Editing a minibinder against diacylglyceryl transferase

The target, diacylglyceryl transferase from Alphaproteobacteria (possibly a single domain of it): MALPVQNEFEEIDNPLDVVEHMAVQNKWVFDRNSENEINLAFQGQWGDYHLTVSWRDQIETLHLTCALELRVPANRRQEMQALLNLINEQLWIGHFEMWDQEGQIAYRYGLLLAAVEGASLEQCQSMIEIAVDACDRFYPACQYVIWAGKTAKDAAEAALFETAGTA

The starting binder, an 85-residue minibinder: MDLLDYFSPEDLEKARRMVEAMGGDEEDLAVFALMNSLDDPDSRAELADADPEDGEELMRDFAERVRRDGAVTAEHVQELIRALQ

Predicted structure:
């Protein structure tokens, strides 16, 4: 019995238990595949997003990854790296990165819970919503660099003008 | 008829939303509609690697086959990919 074996009500459940509870309450599609990992599926504006939320107890960090369902061809990876840098300059929370061997793009965010009583429902919900929203905002820019020959600069500007106003 | 008329409404509508989000044009529309007709990420990546200089001739051949058959199919797109590389 790992829950409150130390007998203090300030003891906190595994923060993934909060994520799982929230997923049940919101009727999200999810799979808790281990004590320290939960996978969630969301339908975004451009396709399905698959989020992995992991708990790293040793560093007290709740880590979210959302992989985009696309693959960057080798000849466009340098331009994509430039795009992701421009996008990341605009993000307050989390970042996009590309995994070079696969050409896969993912959003990543880490929530440090050291010296706090774990994650609240609101923190977990905000973390997930922000990730989905970032993917919805910038997925088209990534596709344009891959398919439509836009430079990183042009794609980033178009995505930012869409958010702030008419391009 | 225009090649765009032969894409499924779903593929074309998703392409239109992408183009509108990024301020693109009708050439972009055809590109994204073609991408949306493919389900497999590897096939999409192969299409994205295509040499642009070969594209016009191969797109004309592709459009002729589509017009003859009355719709864009995955087989048409896979044959286009094969011809490009």
């Amino acid at each position: 019995m790992a829950l409150p074996v130390q007998n203090e009500f300030e003891e906190i459940d595994n923060p993934l238990d909060v994520v799982e509870h929230m997923a049940v309450q919101n009727k999200w599609v999810f799979d808790r595949n281990s004590e320290n990992e939960i996978n969630l599926a969301f339908q975004g504006q451009w396709g399905d997003y698959h989020l992995t939320v992991s708990w790293r107890d040793q560093i007290e960090t709740l880590h979210l990854t959302c992989a985009l369902e696309l693959r960057v061809p080798a000849n466009r990876r340098q331009e994509m790296q430039a795009l992701l840098n421009l996008i990341n300059e605009q993000l307050w929370i989390g970042h996009f990165e590309m995994w070079d061997q696969e050409g896969q793009i993912a959003y990543r965010y880490g929530l440090l819970l050291a010296a706090v009583e774990g994650a609240s429902l609101e923190q977990c919900q905000s973390m997930i919503e922000i990730a989905v929203d970032a993917c919805d905002r910038f997925y088209p820019a990534c596709q344009y660099v891959i398919w439509a020959g836009k430079t990183a600069k042009d794609a980033a500007e178009a995505a930012l003008f869409e958010t702030a106003g008419t391009a | 008829m225009d090649l765009l008329d032969y894409f499924s409404p779903e593929d074309l509508e998703k392409a239109r939303r992408m183009v509108e989000a990024m301020g693109g044009d009708e050439e972009d529309l055809a590109v994204f509609a073609l991408m949306n007709s493919l389900d497999d990420p590897d096939s999409r990546a192969e299409l994205a690697d295509a040499d642009p200089e070969d594209g016009e001739e191969l797109m004309r051949d592709f459009a002729e086959r589509v017009r003859r058959d009355g719709a864009v199919t995955a087989e048409h797109v896979q044959e286009l990919i094969r011809a490009l590389q």

The site combines the target's loop residues Q45, W46, R71 and P73 with a helical surface that includes Y139, P140, Q143, Y144, W147 and A155 to A159. The starting binder meets it with its first three helices. All structures and binding outcomes here come from computation, not experiment. Every edit is to the binder, and each design is made from and compared with the running best, initially the starting binder.

1. Q: Give me a call on V to I at position 19 with E to N at position 20: keep, cut, or indifferent? A: Indifferent; predicted binding is about flat, so the starting binder stays. In helix 1, binder V19 only grazes target Y144, as does the slightly larger isoleucine. Neither residue at position 20 makes a lasting contact with the target.

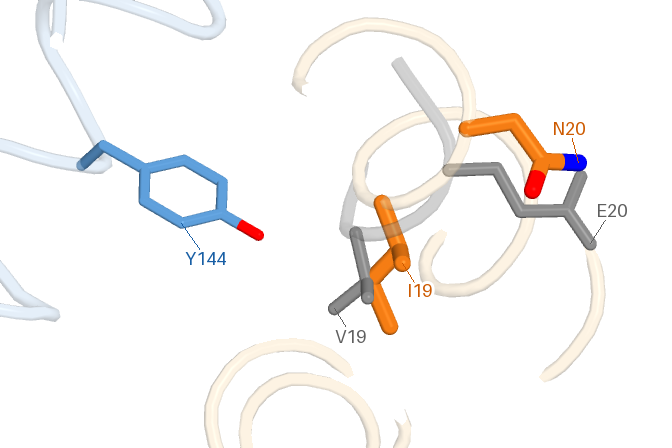
V to I at position 19 and E to N at position 20 near target Y144, with old side chains gray, new ones orange and target residues blue. The close-ups each come from a single predicted structure, whose polar contacts are dashed; the text counts only contacts that most of the models share.

2. Q: Is the design with M to W at position 18, D to M at position 28 and A to W at position 48 affinity-enhancing, affinity-reducing, or neutral? A: Strongly affinity-reducing, by prediction, and no reliable pose emerges. In the running best, binder M18 lies against target W46, Y139, P140, Q143 and Y144. Binder D28 hydrogen-bonds to target Y144, and binder A48 sits against target P73 and W147. The tryptophans may crowd these spaces, and methionine cannot replace aspartate's hydrogen bonding, but the effects cannot be separated.

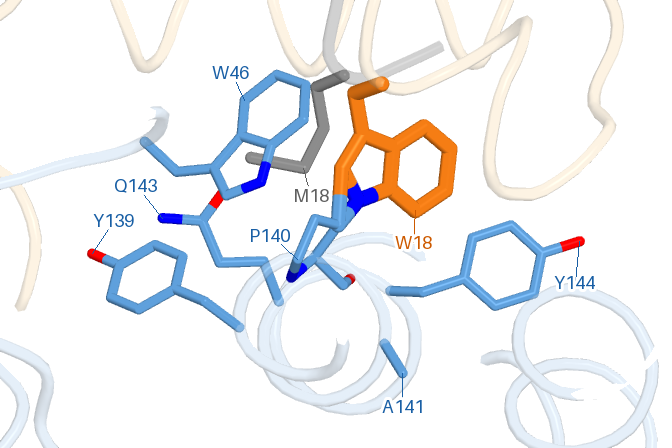
M to W at position 18, with target W46, Y139, P140, A141, Q143 and Y144.

3. Q: What verdict would you give M to V at position 35 with S to H at position 43? A: Favourable; predicted binding goes up, and this becomes the running best. Binder M35, in helix 2, touches target Q143 and W147, while valine touches only W147. Position 43 stays clear of the target, and binder D42 loses its salt bridge to target R71. A compact hydrophobic group may suit the tryptophan ring, but the contacts do not explain the gain.

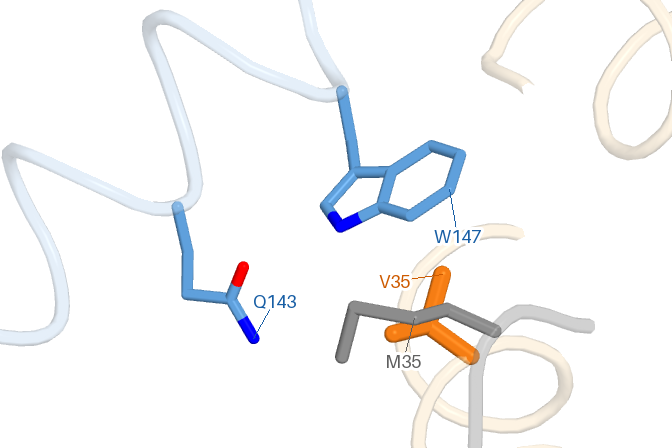
M to V at position 35, with target Q143 and W147.

4. Q: How do A to L at position 21 and D to K at position 51 look for binding? A: Poor; predicted binding deteriorates. In helix 1, leucine keeps alanine's contact with target W46 and adds P140, while loop position 51 stays off the interface. Binder K14, M18 and G23 gain contacts, but binder R17 loses its hydrogen bond to the target Q45 backbone, and binder D28 lets go of target Y144. The larger side chain may unseat these polar partners.

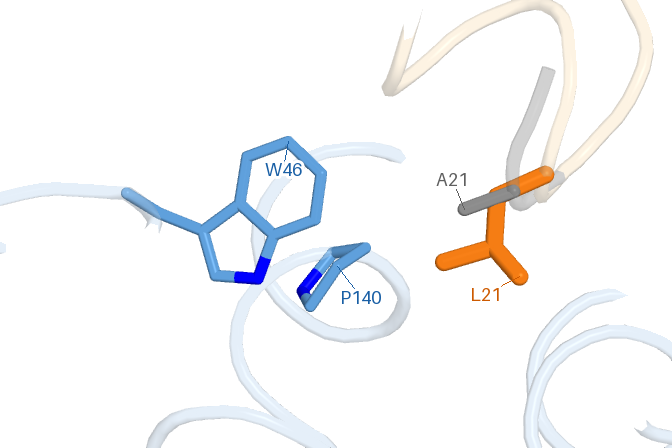
A to L at position 21, with target W46 and P140.

5. Q: Keep, cut, or indifferent: D to S at position 2, V to A at position 19 and L to I at position 34? A: Cut; predicted binding is far worse, without a dependable pose. Binder D2 and L34 have no regular target partner in the running best, and V19 merely brushes target Y144. Direct contacts explain little, so disturbed packing within the binder is one possibility.

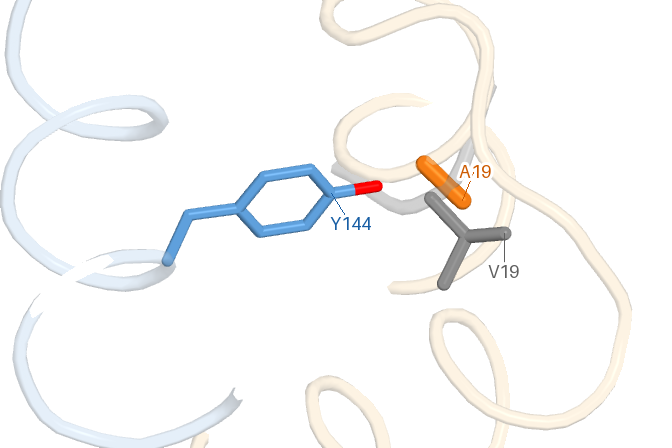
V to A at position 19, with target Y144.

6. Q: Classify the design with F to L at position 7, S to P at position 8 and V to A at position 19. A: Affinity-reducing by a large predicted margin, with the pose left uncertain. Binder loop residues F7 and S8 make no steady target contact to begin with. The edit shared with design 5 is alanine at position 19. Since isoleucine is tolerated there, hydrophobic bulk may help support the binder, though no design isolates this.

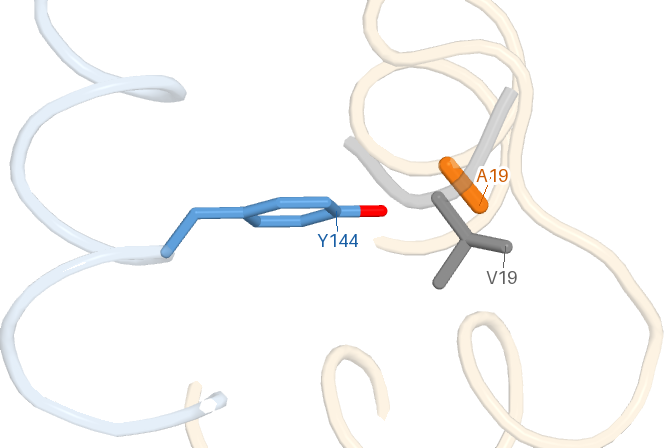
V to A at position 19, beside target Y144.

7. Q: What is your verdict on V to I at position 19 with M to V at position 22? A: Unfavourable; predicted binding drops sharply, and no convincing pose is found. Isoleucine at position 19 is harmless in design 1, so suspicion falls on position 22. There, the binder's methionine reaches from helix 1 to target P140, A141, Y144, K150, A155, A158 and A159. Short, branched valine probably cannot fill this largely nonpolar pocket.

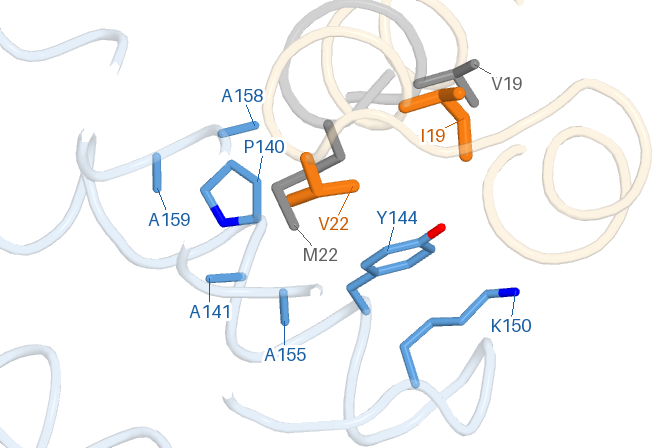
M to V at position 22 and V to I at position 19, with target P140, A141, Y144, K150, A155, A158 and A159.

8. Q: How does D to N at position 28 with F to Y at position 32 look? A: Very poor; predicted binding falls steeply, with no trustworthy pose. In the running best's helix 2, D28 hydrogen-bonds to target Y144, and F32 nestles among target Q143, Y144, W147 and A148. Removing the charge could weaken that bond, or the added hydroxyl could sit badly in a tight space.

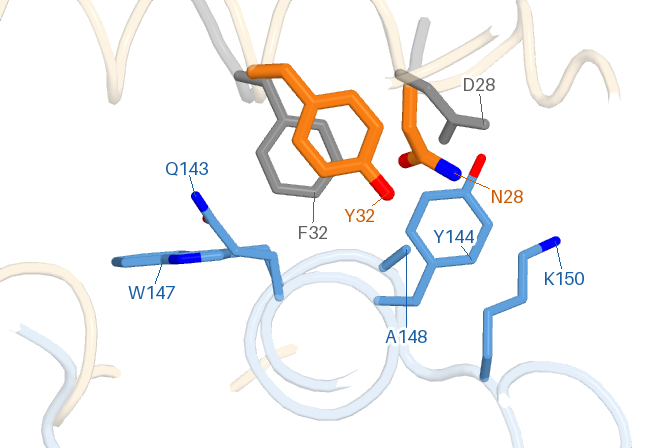
F to Y at position 32 and D to N at position 28, with target Q143, Y144, W147, A148 and K150.

9. Q: What is your call on D to E at position 28 with V to M at position 35? A: Cut; modelled binding is much worse, and the pose is unresolved. Restoring methionine beside target W147 undoes part of design 3, but the starting binder docks with it. Glutamate is thus the likelier cause: it keeps the charge, yet its extra carbon may misplace the group that bonds to target Y144.

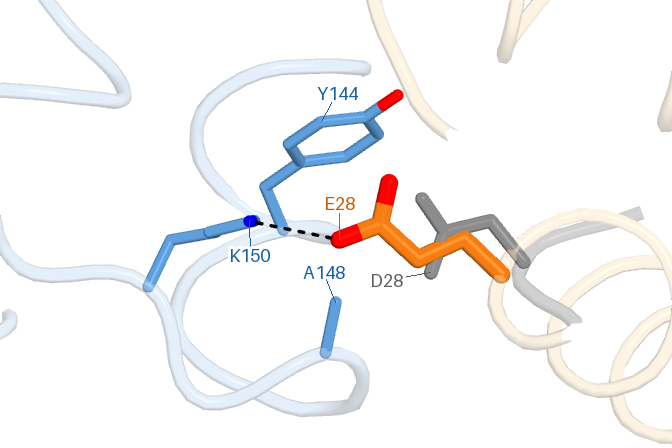
D to E at position 28, with target Y144, A148 and K150.

10. Q: Is D to S at position 2 with V to F at position 35 affinity-enhancing, affinity-reducing, or neutral? A: Affinity-reducing, as predicted. Binder position 2 remains away from the target, and phenylalanine rests on target W147 just as valine does. The ring adds bulk without finding a new partner, which may make it a less comfortable fit.

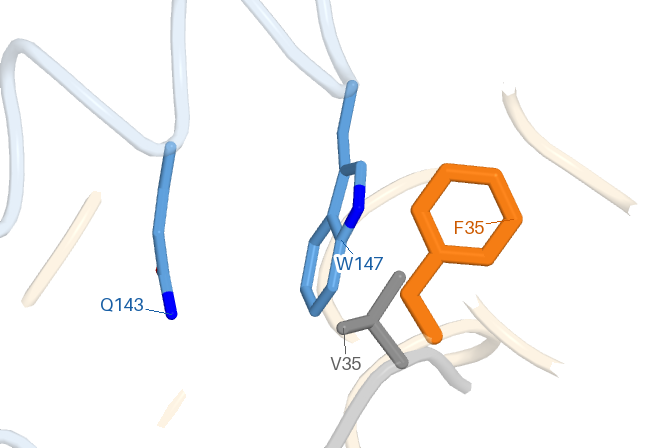
V to F at position 35, with target Q143 and W147.

11. Q: What verdict fits M to N at position 22 with V to F at position 77? A: Unfavourable; predicted binding goes far down, and the binder cannot be placed reliably. Asparagine puts a short, polar group where methionine fills the pocket around target P140 and Y144. Binder V77, in helix 5, touches target W147 in the running best, and phenylalanine could crowd that contact. Either edit might be responsible.

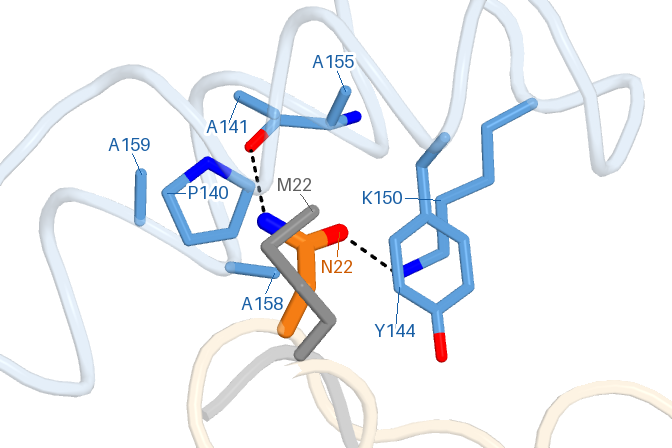
M to N at position 22, with target P140, A141, Y144, K150, A155, A158 and A159.

12. Q: How do D to G at position 28, F to M at position 32 and V to N at position 72 look for binding? A: Very poor in the prediction, which settles on no firm pose. Glycine removes the side chain that bonds to target Y144, and methionine removes the ring lying against target Y144 and W147. Asparagine replaces binder V72, a hydrophobic loop contact with target W147. Any of these could contribute.

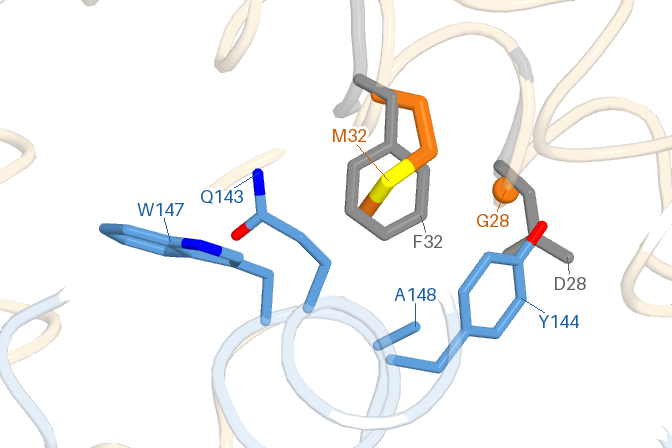
F to M at position 32 and D to G at position 28, with target Q143, Y144, W147 and A148.

13. Q: Give me a call on S to P at position 8 with V to I at position 31. A: Keep; predicted binding improves, making this the running best. Binder position 8 stays off the target, and position 31, in helix 2, only skims target W147 before and after. Binder K14 gains packing against target W46. Proline might stiffen the loop, or isoleucine improve local packing, but the contacts cannot say which matters.

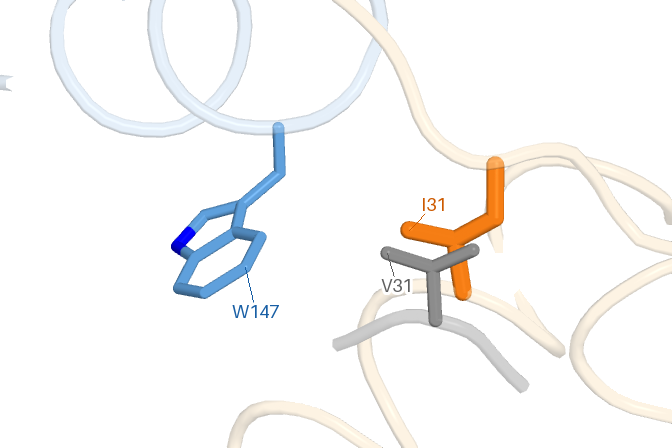
V to I at position 31, with target W147.

14. Q: Classify the design with E to S at position 20, M to V at position 22 and G to E at position 70. A: Strongly affinity-reducing, by prediction. Binder positions 20 and 70 stay out of contact. Valine holds target P140 and Y144 but loses methionine's reach to A141, K150, A155, A158 and A159. Binder R17, M18 and F32 also lose contacts, while binder A21 gains target P140 and binder D28 forms a salt bridge with target K150. As in design 7, an underfilled pocket seems the likely cause.

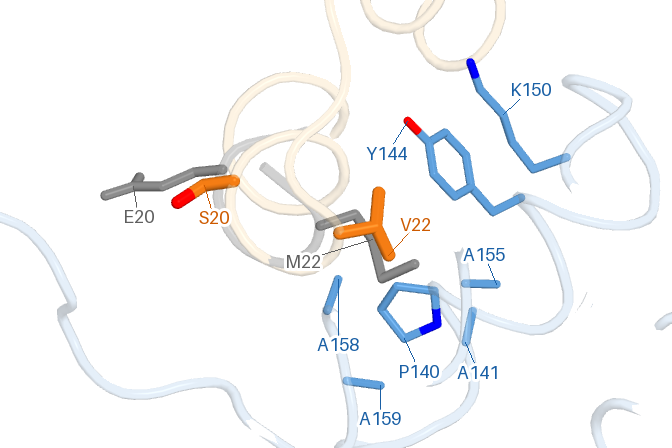
M to V at position 22 and E to S at position 20, with target P140, A141, Y144, K150, A155, A158 and A159.

15. Q: What verdict would you give V to Y at position 35, A to T at position 71 and V to N at position 72? A: Unfavourable; computed binding is far weaker, with no credible pose. Binder A71 has no steady target partner, but V35 and V72 both lean on target W147. Swapping these small hydrophobic groups for a bulky ring and a polar amide plausibly spoils that packing, echoing designs 10 and 12.

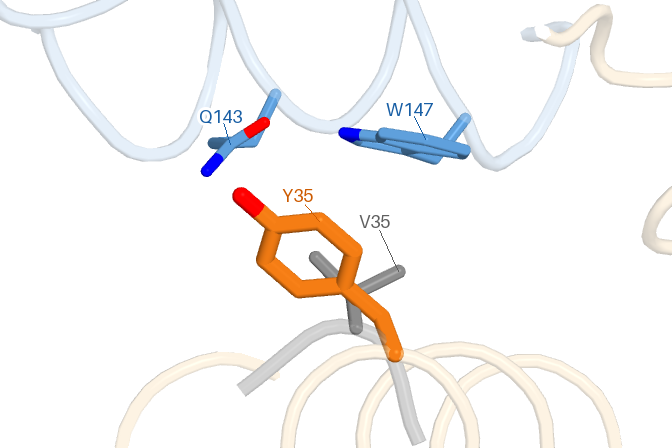
V to Y at position 35, with target Q143 and W147.

16. Q: How does A to L at position 21 with I to V at position 81 look? A: Poor; predicted binding declines. Binder position 81 stays off the target. Binder A21 just grazes target A158 in the running best, whereas leucine presses on target W46 and P140, and the pose shifts. Binder G23, D42 and R44 gain polar contacts, but binder D28 again loses target Y144. The parallel with design 4 suggests that leucine displaces this pairing.

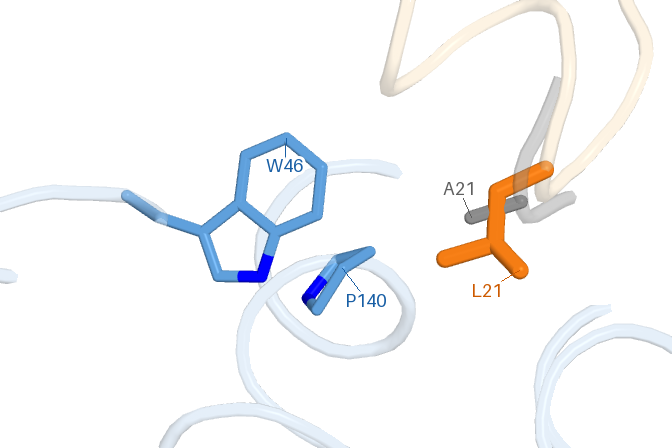
A to L at position 21, beside target W46 and P140.

17. Q: Keep, cut, or indifferent: M to R at position 18, M to Y at position 22 and F to Y at position 32? A: Cut; predicted binding worsens greatly, and no pose is secure. These are the binder's broadest hydrophobic contacts. Arginine brings charge to the patch around target W46 and P140, while the tyrosines bring bulk and hydroxyls beside target Y144. Each is a plausible mismatch, though none is tested alone.

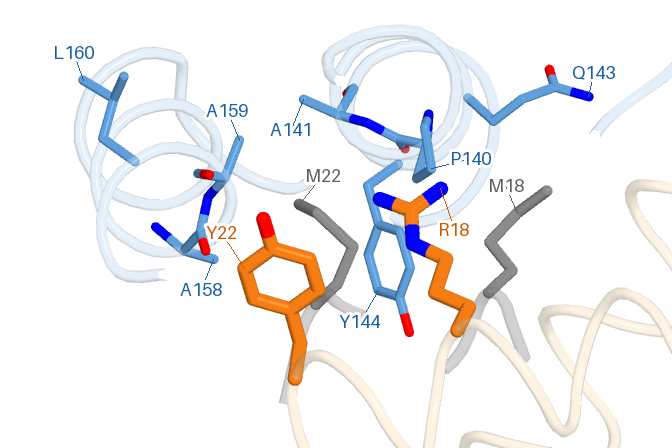
M to Y at position 22 and M to R at position 18, laid onto the earlier design's pose, with target P140, A141, Q143, Y144, A158, A159 and L160.

18. Q: Classify the design with E to R at position 46, D to K at position 54 and A to E at position 71. A: Affinity-enhancing by a large predicted margin, so it becomes the running best. Binder positions 46 and 54 turn from negative to positive without engaging the target. At loop position 71, where alanine makes no steady contact, glutamate lies against target P73 and hydrogen-bonds to the target A74 backbone. This new anchor may explain the gain, but the charge reversals could also contribute.

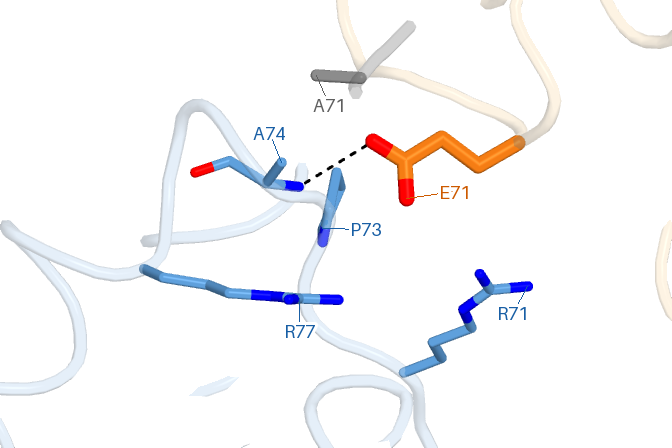
A to E at position 71, with the old binder laid onto the new pose and target R71, P73, A74 and R77 drawn.

The best design overall is design 18, which also carries the edits of designs 3 and 13: MDLLDYFPPEDLEKARRMVEAMGGDEEDLAIFALVNSLDDPDHRARLADADPEKGEELMRDFAERVRRDGEVTAEHVQELIRALQ

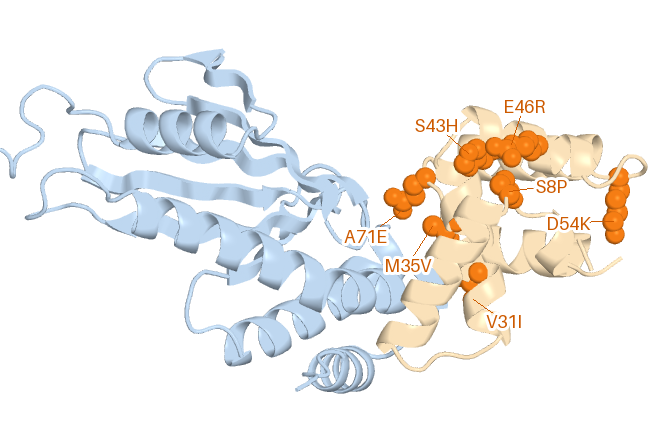
The whole final complex, with the target pale blue, the binder pale orange and side chains that differ from the start as orange spheres.

This design has a confidently modelled interface and is predicted to bind far better than the starting binder. What does the target want? The predictions favour long, flexible hydrophobic side chains at binder positions 18 and 22, with methionine spanning target W46 to Y144 and filling the pocket toward A155 to A159. They favour phenylalanine at binder position 32 and aspartate at 28, both against target Y144. Target W147 is best surrounded by compact hydrophobic groups, here binder I31, V35, V72, A74 and V77. At the edges, binder K14 and R17 bond to the backbone of target W46 and Q45, and binder E71 to that of target A74.

Most edits come in groups, so the cautions are inferences. On the binder, the predictions argue against shortening position 22, putting leucine at 21 or aromatic rings at 35, shrinking 19 to alanine, making 72 polar, and replacing M18, D28 or F32, even with close relatives.